The target is Protein S100 from Percomorphaceae.

Target sequence: MSKLQNLKMSELQNAMESLVAVFHNYSSKEGDKYKLNKSELKTLLQEELGDFMAVSNDPRRVECILEDLDENGDGEVDFQEFVVLVAALTVACNDFFEDFL

Starting binder sequence: QKSPEEIAEELEEKGDKLENAVDNGGSREEIRDKWRDVIDTLREFIRQAKKGSADLYLVLRAAATAVIVMRAFLRYIKRKLN

This is the structural model for those sequences.
């Protein structure tokens, strides 16, 4: 495996580990330790993904994405839903980035 | 129809191309095209993940790739604004 490929695998692994660690740090604060309630999710987004929040400049968009992911309507997000949310936020930022491109 | 694993692999490949374009001083149009490739692929992956077609490991890889791609794109935007 080339040195460049080894660096890419390390970067991906670090990002994956960071997503797990960030989720657990916020989900373990109250209630179900393995789910984020709406308050924990909002705090996580503001503190850890502030660049996503600043770029979107549309908090209603985040709520719409959360409602799409929350199939049971309880307002809580498990880890799989959280990682889908991160991907969806990246897509949502595209609308803002299109104005800069 | 592509499997979730195939889509995740494509996402990683397209993300790598975007990172290289940003870091090697690619043109605005090149970076926009590569960003759109990533976003289109990511939309497809999200659709399959919402159906429960992808296991957690693949979803985590795709989200990690999305974070990496977002950081690369923000580096590009910061250069353009400065």
């Amino acid at each position: 495996m080339s040195k460049l490929q080894n660096l890419k695998m390390s970067e991906l692994q670090n990002a994956m580990e960071s997503l797990v660690a960030v989720f657990h740090n916020y989900s373990s604060k109250e209630g179900d330790k393995y789910k984020l309630n709406k308050s924990e999710l909002k705090t996580l987004l503001q503190e850890e993904l502030g660049d996503f929040m600043a770029v979107s400049n549309d908090p209603r968009r985040v709520e719409c994405i959360l409602e799409d992911l929350d199939e049971n309507g309880d307002g809580e997000v498990d880890f799989q839903e959280f990682v889908v949310l991160v991907a969806a936020l990246t897509v949502a930022c595209n609308d803002f980035f299109e104005d800069f491109l | 129809q592509k499997s979730p694993e195939e889509i995740a692999e494509e996402l990683e490949e397209k993300g790598d191309k975007l990172e290289n374009a940003v870091d090697n001083g690619g043109s605005r149009e090149e970076i926009r095209d590569k960003w759109r490739d990533v976003i289109d692929t990511l939309r497809e992956f999200i659709r399959q993940a919402k159906k429960g077609s992808a296991d957690l490991y693949l979803v985590l890889r795709a989200a990690a790739t999305a974070v990496i791609v977002m950081r690369a794109f923000l580096r590009y935007i910061k250069r353009k604004l400065n």

Every structure and outcome here is a computed view of the interface, not a laboratory measurement.

Problem: The starting binder is the running best. Its Val59 touches target Val83, and its Ile68 touches target Glu11, Leu12 and Ala15. What is the expected binding outcome of valine 59 to alanine with isoleucine 68 to phenylalanine?

Solution: Probably diminished binding. Ala59 only grazes target Val83, and Phe68 keeps just a faint contact with target Glu11. Either loss of packing could be responsible.

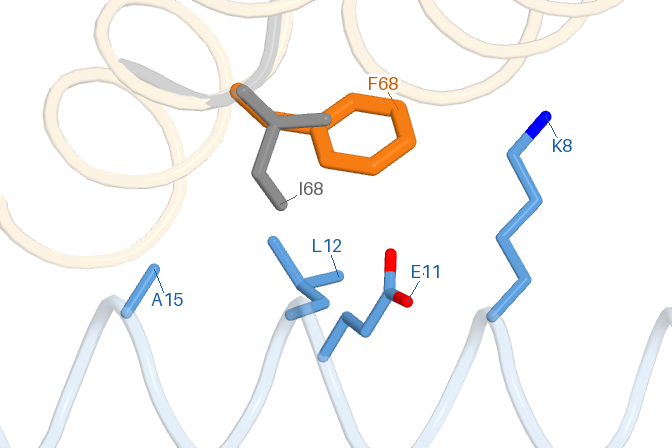
Isoleucine 68 to phenylalanine, with the old side chain gray, the new one orange, and target Lys8, Glu11, Leu12 and Ala15 blue. In every panel, a dashed line is a polar contact in that particular model; the text follows the consensus of the predictions, so the two can differ.

Problem: Binder Leu60 rests against target Met16, Leu19 and Phe79, and binder Ala64 against target Ala15 and Met16. Should I expect leucine 60 to methionine with alanine 64 to glutamate to leave binding intact, or change it?

Solution: Change it, much for the worse, the prediction says. No reliable complex emerges. A charged glutamate may fit this nonpolar patch poorly, though Met60 could contribute.

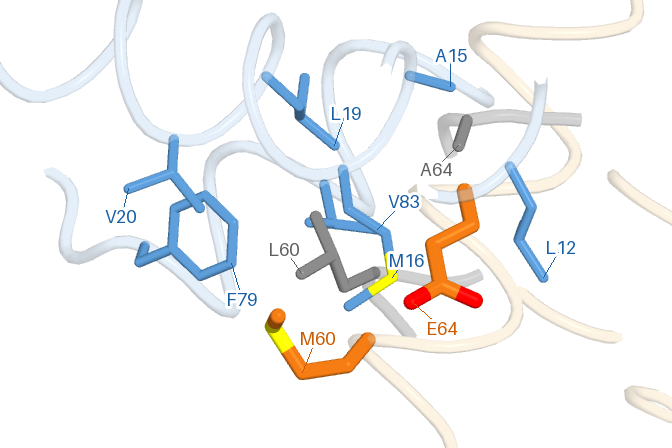
Leucine 60 to methionine and alanine 64 to glutamate, near target Ala15, Met16, Leu19 and Phe79.

Problem: Binder Arg32 lies against target Leu101. What's the binding verdict on arginine 32 to phenylalanine?

Solution: Unfavorable: weaker predicted binding. The binder's placement becomes uncertain. Perhaps a rigid ring suits this spot less than a flexible, polar side chain.

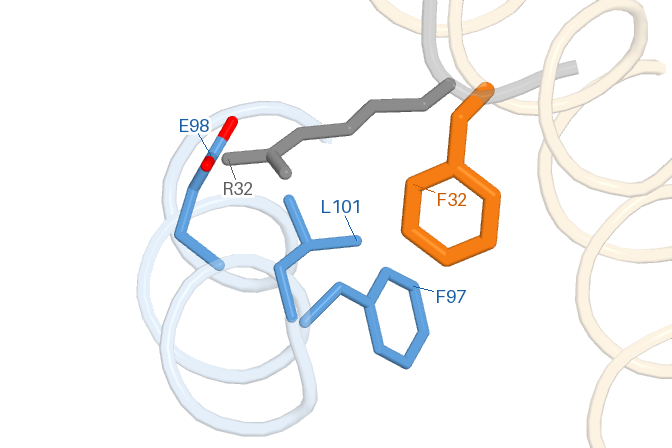
Arginine 32 to phenylalanine, near target Phe97, Glu98 and Leu101.

Problem: Binder Leu42 contacts target Ala87, Thr90 and Val91. What is the expected binding outcome of leucine 42 to asparagine?

Solution: Probably greatly diminished binding, with no dependable bound arrangement. The amide likely gives up hydrophobic packing without finding enough hydrogen-bond partners.

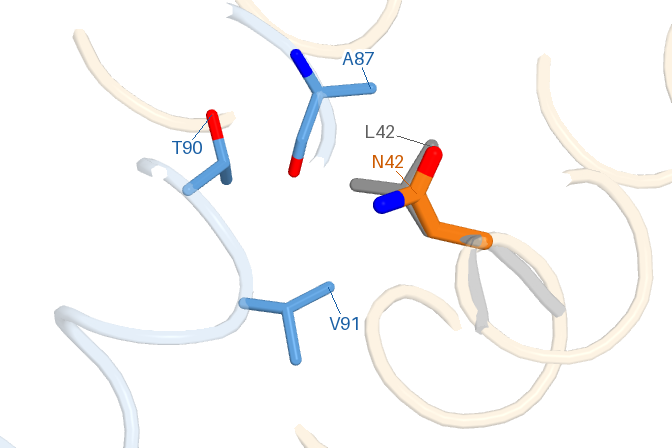
Leucine 42 to asparagine, overlaid on the earlier design's pose beside target Ala87, Thr90 and Val91.

Problem: Binder Tyr57 touches target Met16, and binder Phe73 touches target Phe97 and Leu101. Should I expect tyrosine 57 to arginine with phenylalanine 73 to leucine to preserve binding, or change it?

Solution: Predicted binding stays about the same, and neither mutation is kept. Arg57 has no steady contact, while Leu73 retains both partners. Binder Trp35 and Tyr76 gain contact with target Leu101, perhaps offsetting binder Arg28's lost hydrogen bond to that residue's backbone.

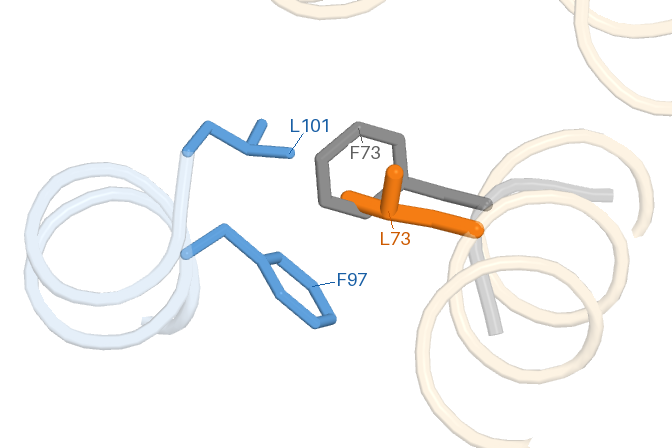
Phenylalanine 73 to leucine, beside target Phe97 and Leu101.

Problem: Binder Ala64 sits against target Ala15 and Met16, and binder Leu74 against target Asp51 and Phe97. What's the verdict on alanine 64 to valine with leucine 74 to methionine?

Solution: Unfavorable: much weaker predicted binding, without a trustworthy pose. Branched valine may crowd the target helix, but this pair cannot separate the two mutations.

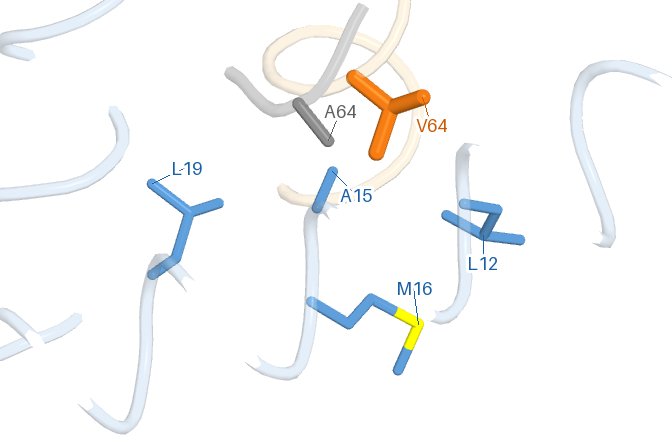
Alanine 64 to valine, near target Leu12, Ala15, Met16 and Leu19.

Problem: Binder Ile39 meets target Thr90, Val91 and Asn94, and binder Leu56 meets target Phe79 and Gln80. What is the expected outcome of isoleucine 39 to leucine with leucine 56 to phenylalanine?

Solution: Probably greatly diminished binding. The complex cannot be modelled reliably. Both replacements are hydrophobic, so shape likely matters at one or both positions.

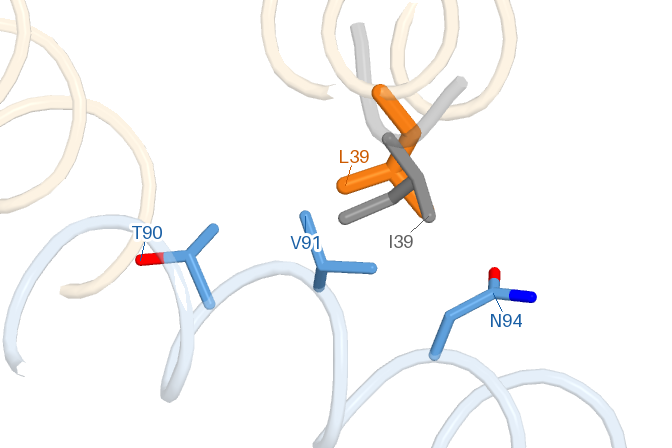
Isoleucine 39 to leucine, beside target Thr90, Val91 and Asn94.

Problem: Binder Asp16 forms a salt bridge with target Lys8, and binder Arg36 forms one with target Glu98. Should I expect aspartate 16 to glycine with arginine 36 to histidine to leave binding intact, or change it?

Solution: Change it, for the better, as predicted; this becomes the running best. Gly16 brushes target Gln5, Asn6 and Leu7, His36 hydrogen-bonds to target Glu98, and binder Glu12 gains contact with target Leu12. Glycine may make room for the target's N-terminal loop, though neither mutation is tested alone.

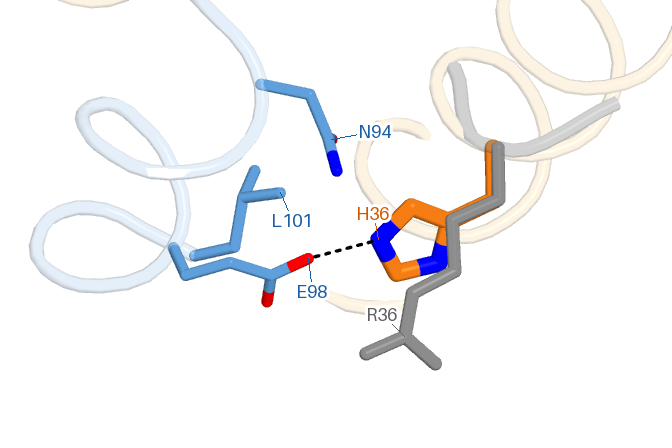
Arginine 36 to histidine, near target Asn94, Glu98 and Leu101.

Problem: Binder Arg61 touches target Met16, as does binder Ala64, which also meets target Ala15. What's the verdict on arginine 61 to leucine with alanine 64 to isoleucine?

Solution: Unfavorable: much weaker predicted binding, with no credible pose. Glutamate, valine and isoleucine at 64 all accompany large losses, suggesting limited room, although each comes with another mutation.

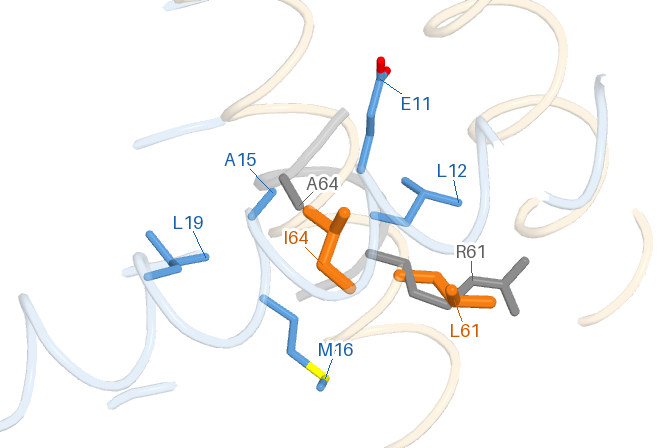
Alanine 64 to isoleucine and arginine 61 to leucine, near target Leu12, Ala15 and Met16.

Problem: Binder Leu74 contacts target Asp51 and Phe97. What is the expected outcome of leucine 74 to methionine alone?

Solution: Probably improved binding, and the running best takes this mutation. Met74 keeps both partners, and binder Met70 now also reaches target Asp51. Flexible methionine may settle in more easily. This points to Val64 as the trouble in the earlier pairing.

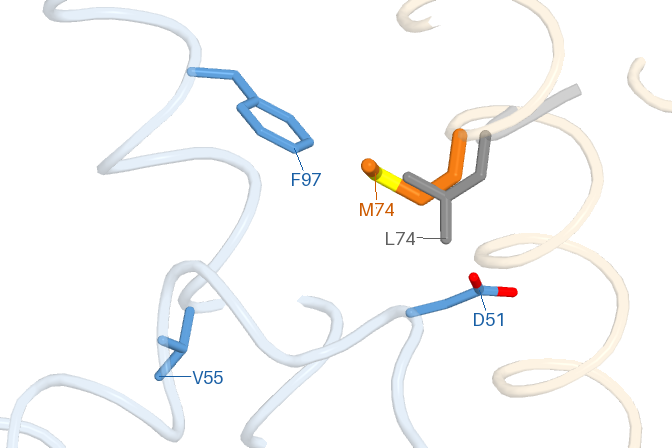
Leucine 74 to methionine, near target Asp51, Val55 and Phe97.

Problem: Binder Gly15 has no steady target contact, while binder Val59 now touches target Val83 and Val84. Should I expect glycine 15 to isoleucine with valine 59 to serine to preserve binding, or change it?

Solution: Change it, for the worse, by prediction. Ile15 also lacks steady contact, and Ser59 trades its packing for a hydrogen bond to target Gln80. As with alanine, a small residue at 59 may leave the valines poorly covered, though Ile15 could share the blame.

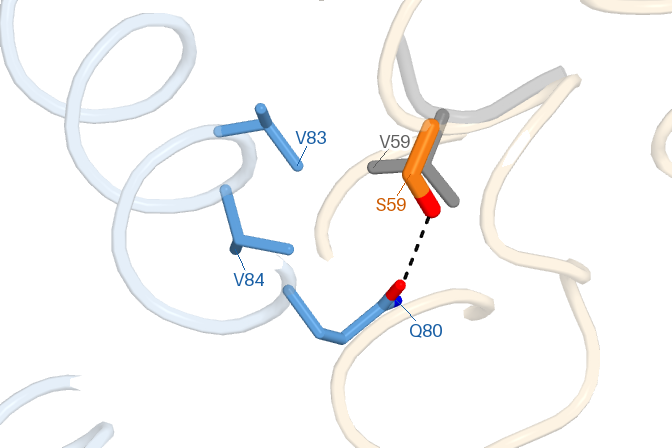
Valine 59 to serine, beside target Gln80, Val83 and Val84.

Problem: Binder Val59 meets target Val83 and Val84, binder Ala66 meets target Thr90, and binder Ile77 currently has no steady partner. What's the verdict on valine 59 to leucine, alanine 66 to serine and isoleucine 77 to valine?

Solution: Favorable: stronger predicted binding, and all three enter the running best. Leu59 lies against target Gln80 and Val84, Ser66 keeps target Thr90, and Val77 meets target Phe97 and Phe100. Binder Tyr76 gains a hydrogen bond to target Phe100's backbone. Added packing may help, but no mutation earns individual credit.

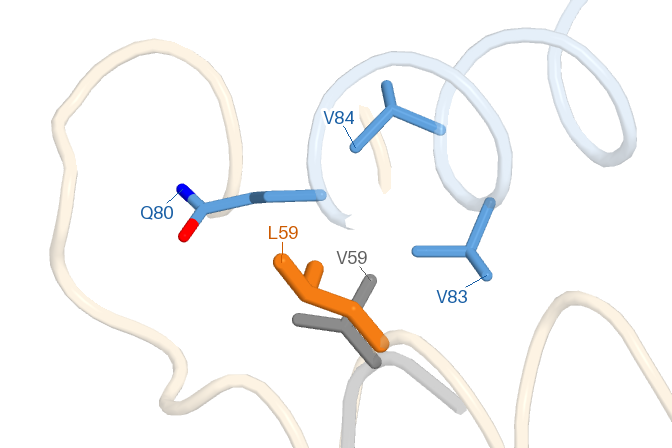
Valine 59 to leucine, beside target Gln80, Val83 and Val84.

Problem: Binder Arg32 touches target Leu101, binder Leu59 touches target Gln80 and Val84, and binder Val67 touches target Leu19. What is the expected outcome of arginine 32 to glutamine, leucine 59 to lysine and valine 67 to tyrosine?

Solution: Probably unchanged binding, so the running best stands. Gln32 keeps its partner, Tyr67 shifts to target Leu49, and Lys59 hydrogen-bonds to target Gln80 while covering target Val84. Lysine's long stem may substitute for leucine. Binder Tyr57 and Arg61 lose target Met16, and binder Tyr76 loses its hydrogen bond.

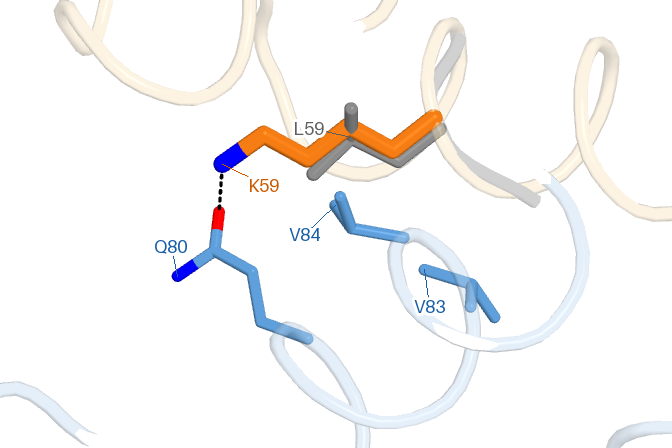
Leucine 59 to lysine, beside target Gln80, Val83 and Val84.

Problem: Binder Lys17 makes no steady target contact. Should I expect lysine 17 to leucine to leave binding intact, or change it?

Solution: Leave it intact, the prediction suggests, and the mutation is not kept. Leu17 reaches target Gln5 while binder Val77 loses target Phe97, possibly an even trade.

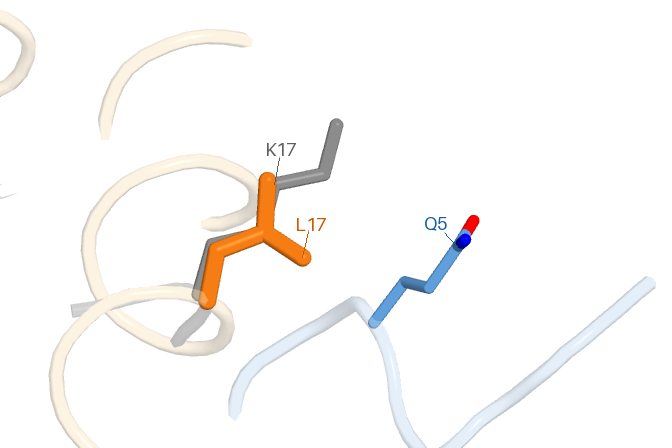
Lysine 17 to leucine, near target Gln5.

Problem: Binder Arg71 grazes target Asp51, and binder Lys80 rests on target Phe100. What's the verdict on arginine 71 to alanine with lysine 80 to leucine?

Solution: Favorable: stronger predicted binding, giving a new running best. Ala71 still grazes target Asp51, and Leu80 has no steady contact. Binder Thr65 and Ile68 gain target Leu7, while binder Tyr76 loses its hydrogen bond and binder Val77 loses target Phe97. Contacts at the mutated sites do not explain the gain.

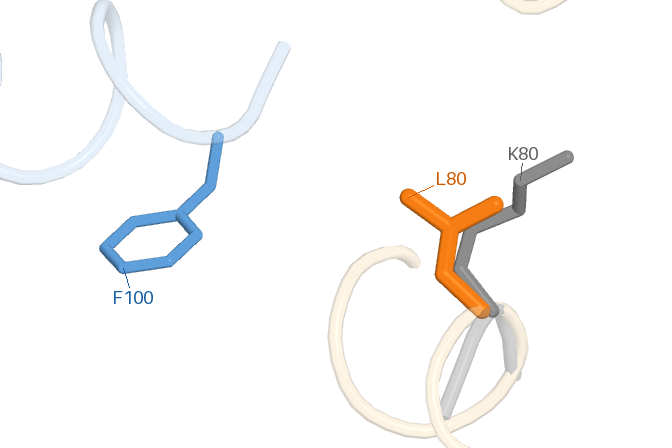
Lysine 80 to leucine, near target Phe100.

Problem: Binder Glu12 touches target Leu12, and binder Arg43 touches target Val91. What is the expected outcome of glutamate 12 to leucine with arginine 43 to histidine?

Solution: Probably unchanged binding, so neither is kept. Both retain their partners, and the new leucine adds contact with target Asn6 and a backbone hydrogen bond to target Leu7. Gains may be offset as binder Arg28 loses packing against target Leu101 and binder Leu42 loses target Ala87.

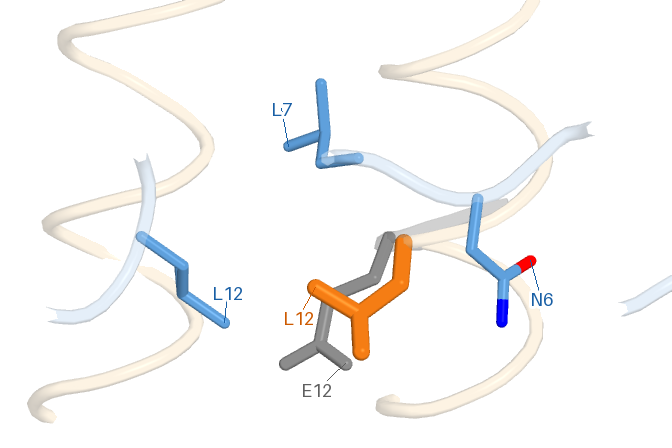
Glutamate 12 to leucine, near target Asn6, Leu7 and Leu12.

The overall best design carries Gly16, His36, Leu59, Ser66, Ala71, Met74, Val77 and Leu80. It is predicted to bind far better than the start, with a confidently modelled interface.

Final binder sequence: QKSPEEIAEELEEKGGKLENAVDNGGSREEIRDKWHDVIDTLREFIRQAKKGSADLYLLLRAAATSVIVMAAFMRYVKRLLN

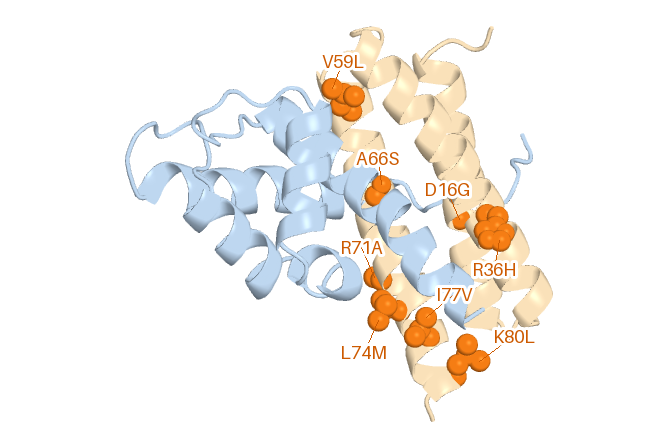
The final complex, with the target pale blue, the binder pale orange, and side chains that differ from the start as orange spheres.

The predictions favor well-fitted hydrophobic packing from the binder's second and third helices. Binder Ile39, Leu42 and Ile46 cover the target helix from Ala87 to Asn94, while binder Leu56, Leu60, Ala64 and Ile68 cover target Phe79 and the stretch from Leu12 to Leu19. Binder Trp35, Met70, Phe73 and Met74 gather around target Phe97. The clearest individual preferences are leucine over asparagine at binder position 42, arginine over phenylalanine at 32, and methionine over leucine at 74.

Combined mutations suggest keeping binder position 64 small, giving 59 enough length to cover target Val84, and being wary of reshaping 39, 56, 60 or 68. The starting salt bridges to target Lys8 and Glu98 appear dispensable, and extra contacts with the target's N-terminal loop do not by themselves ensure stronger predicted binding.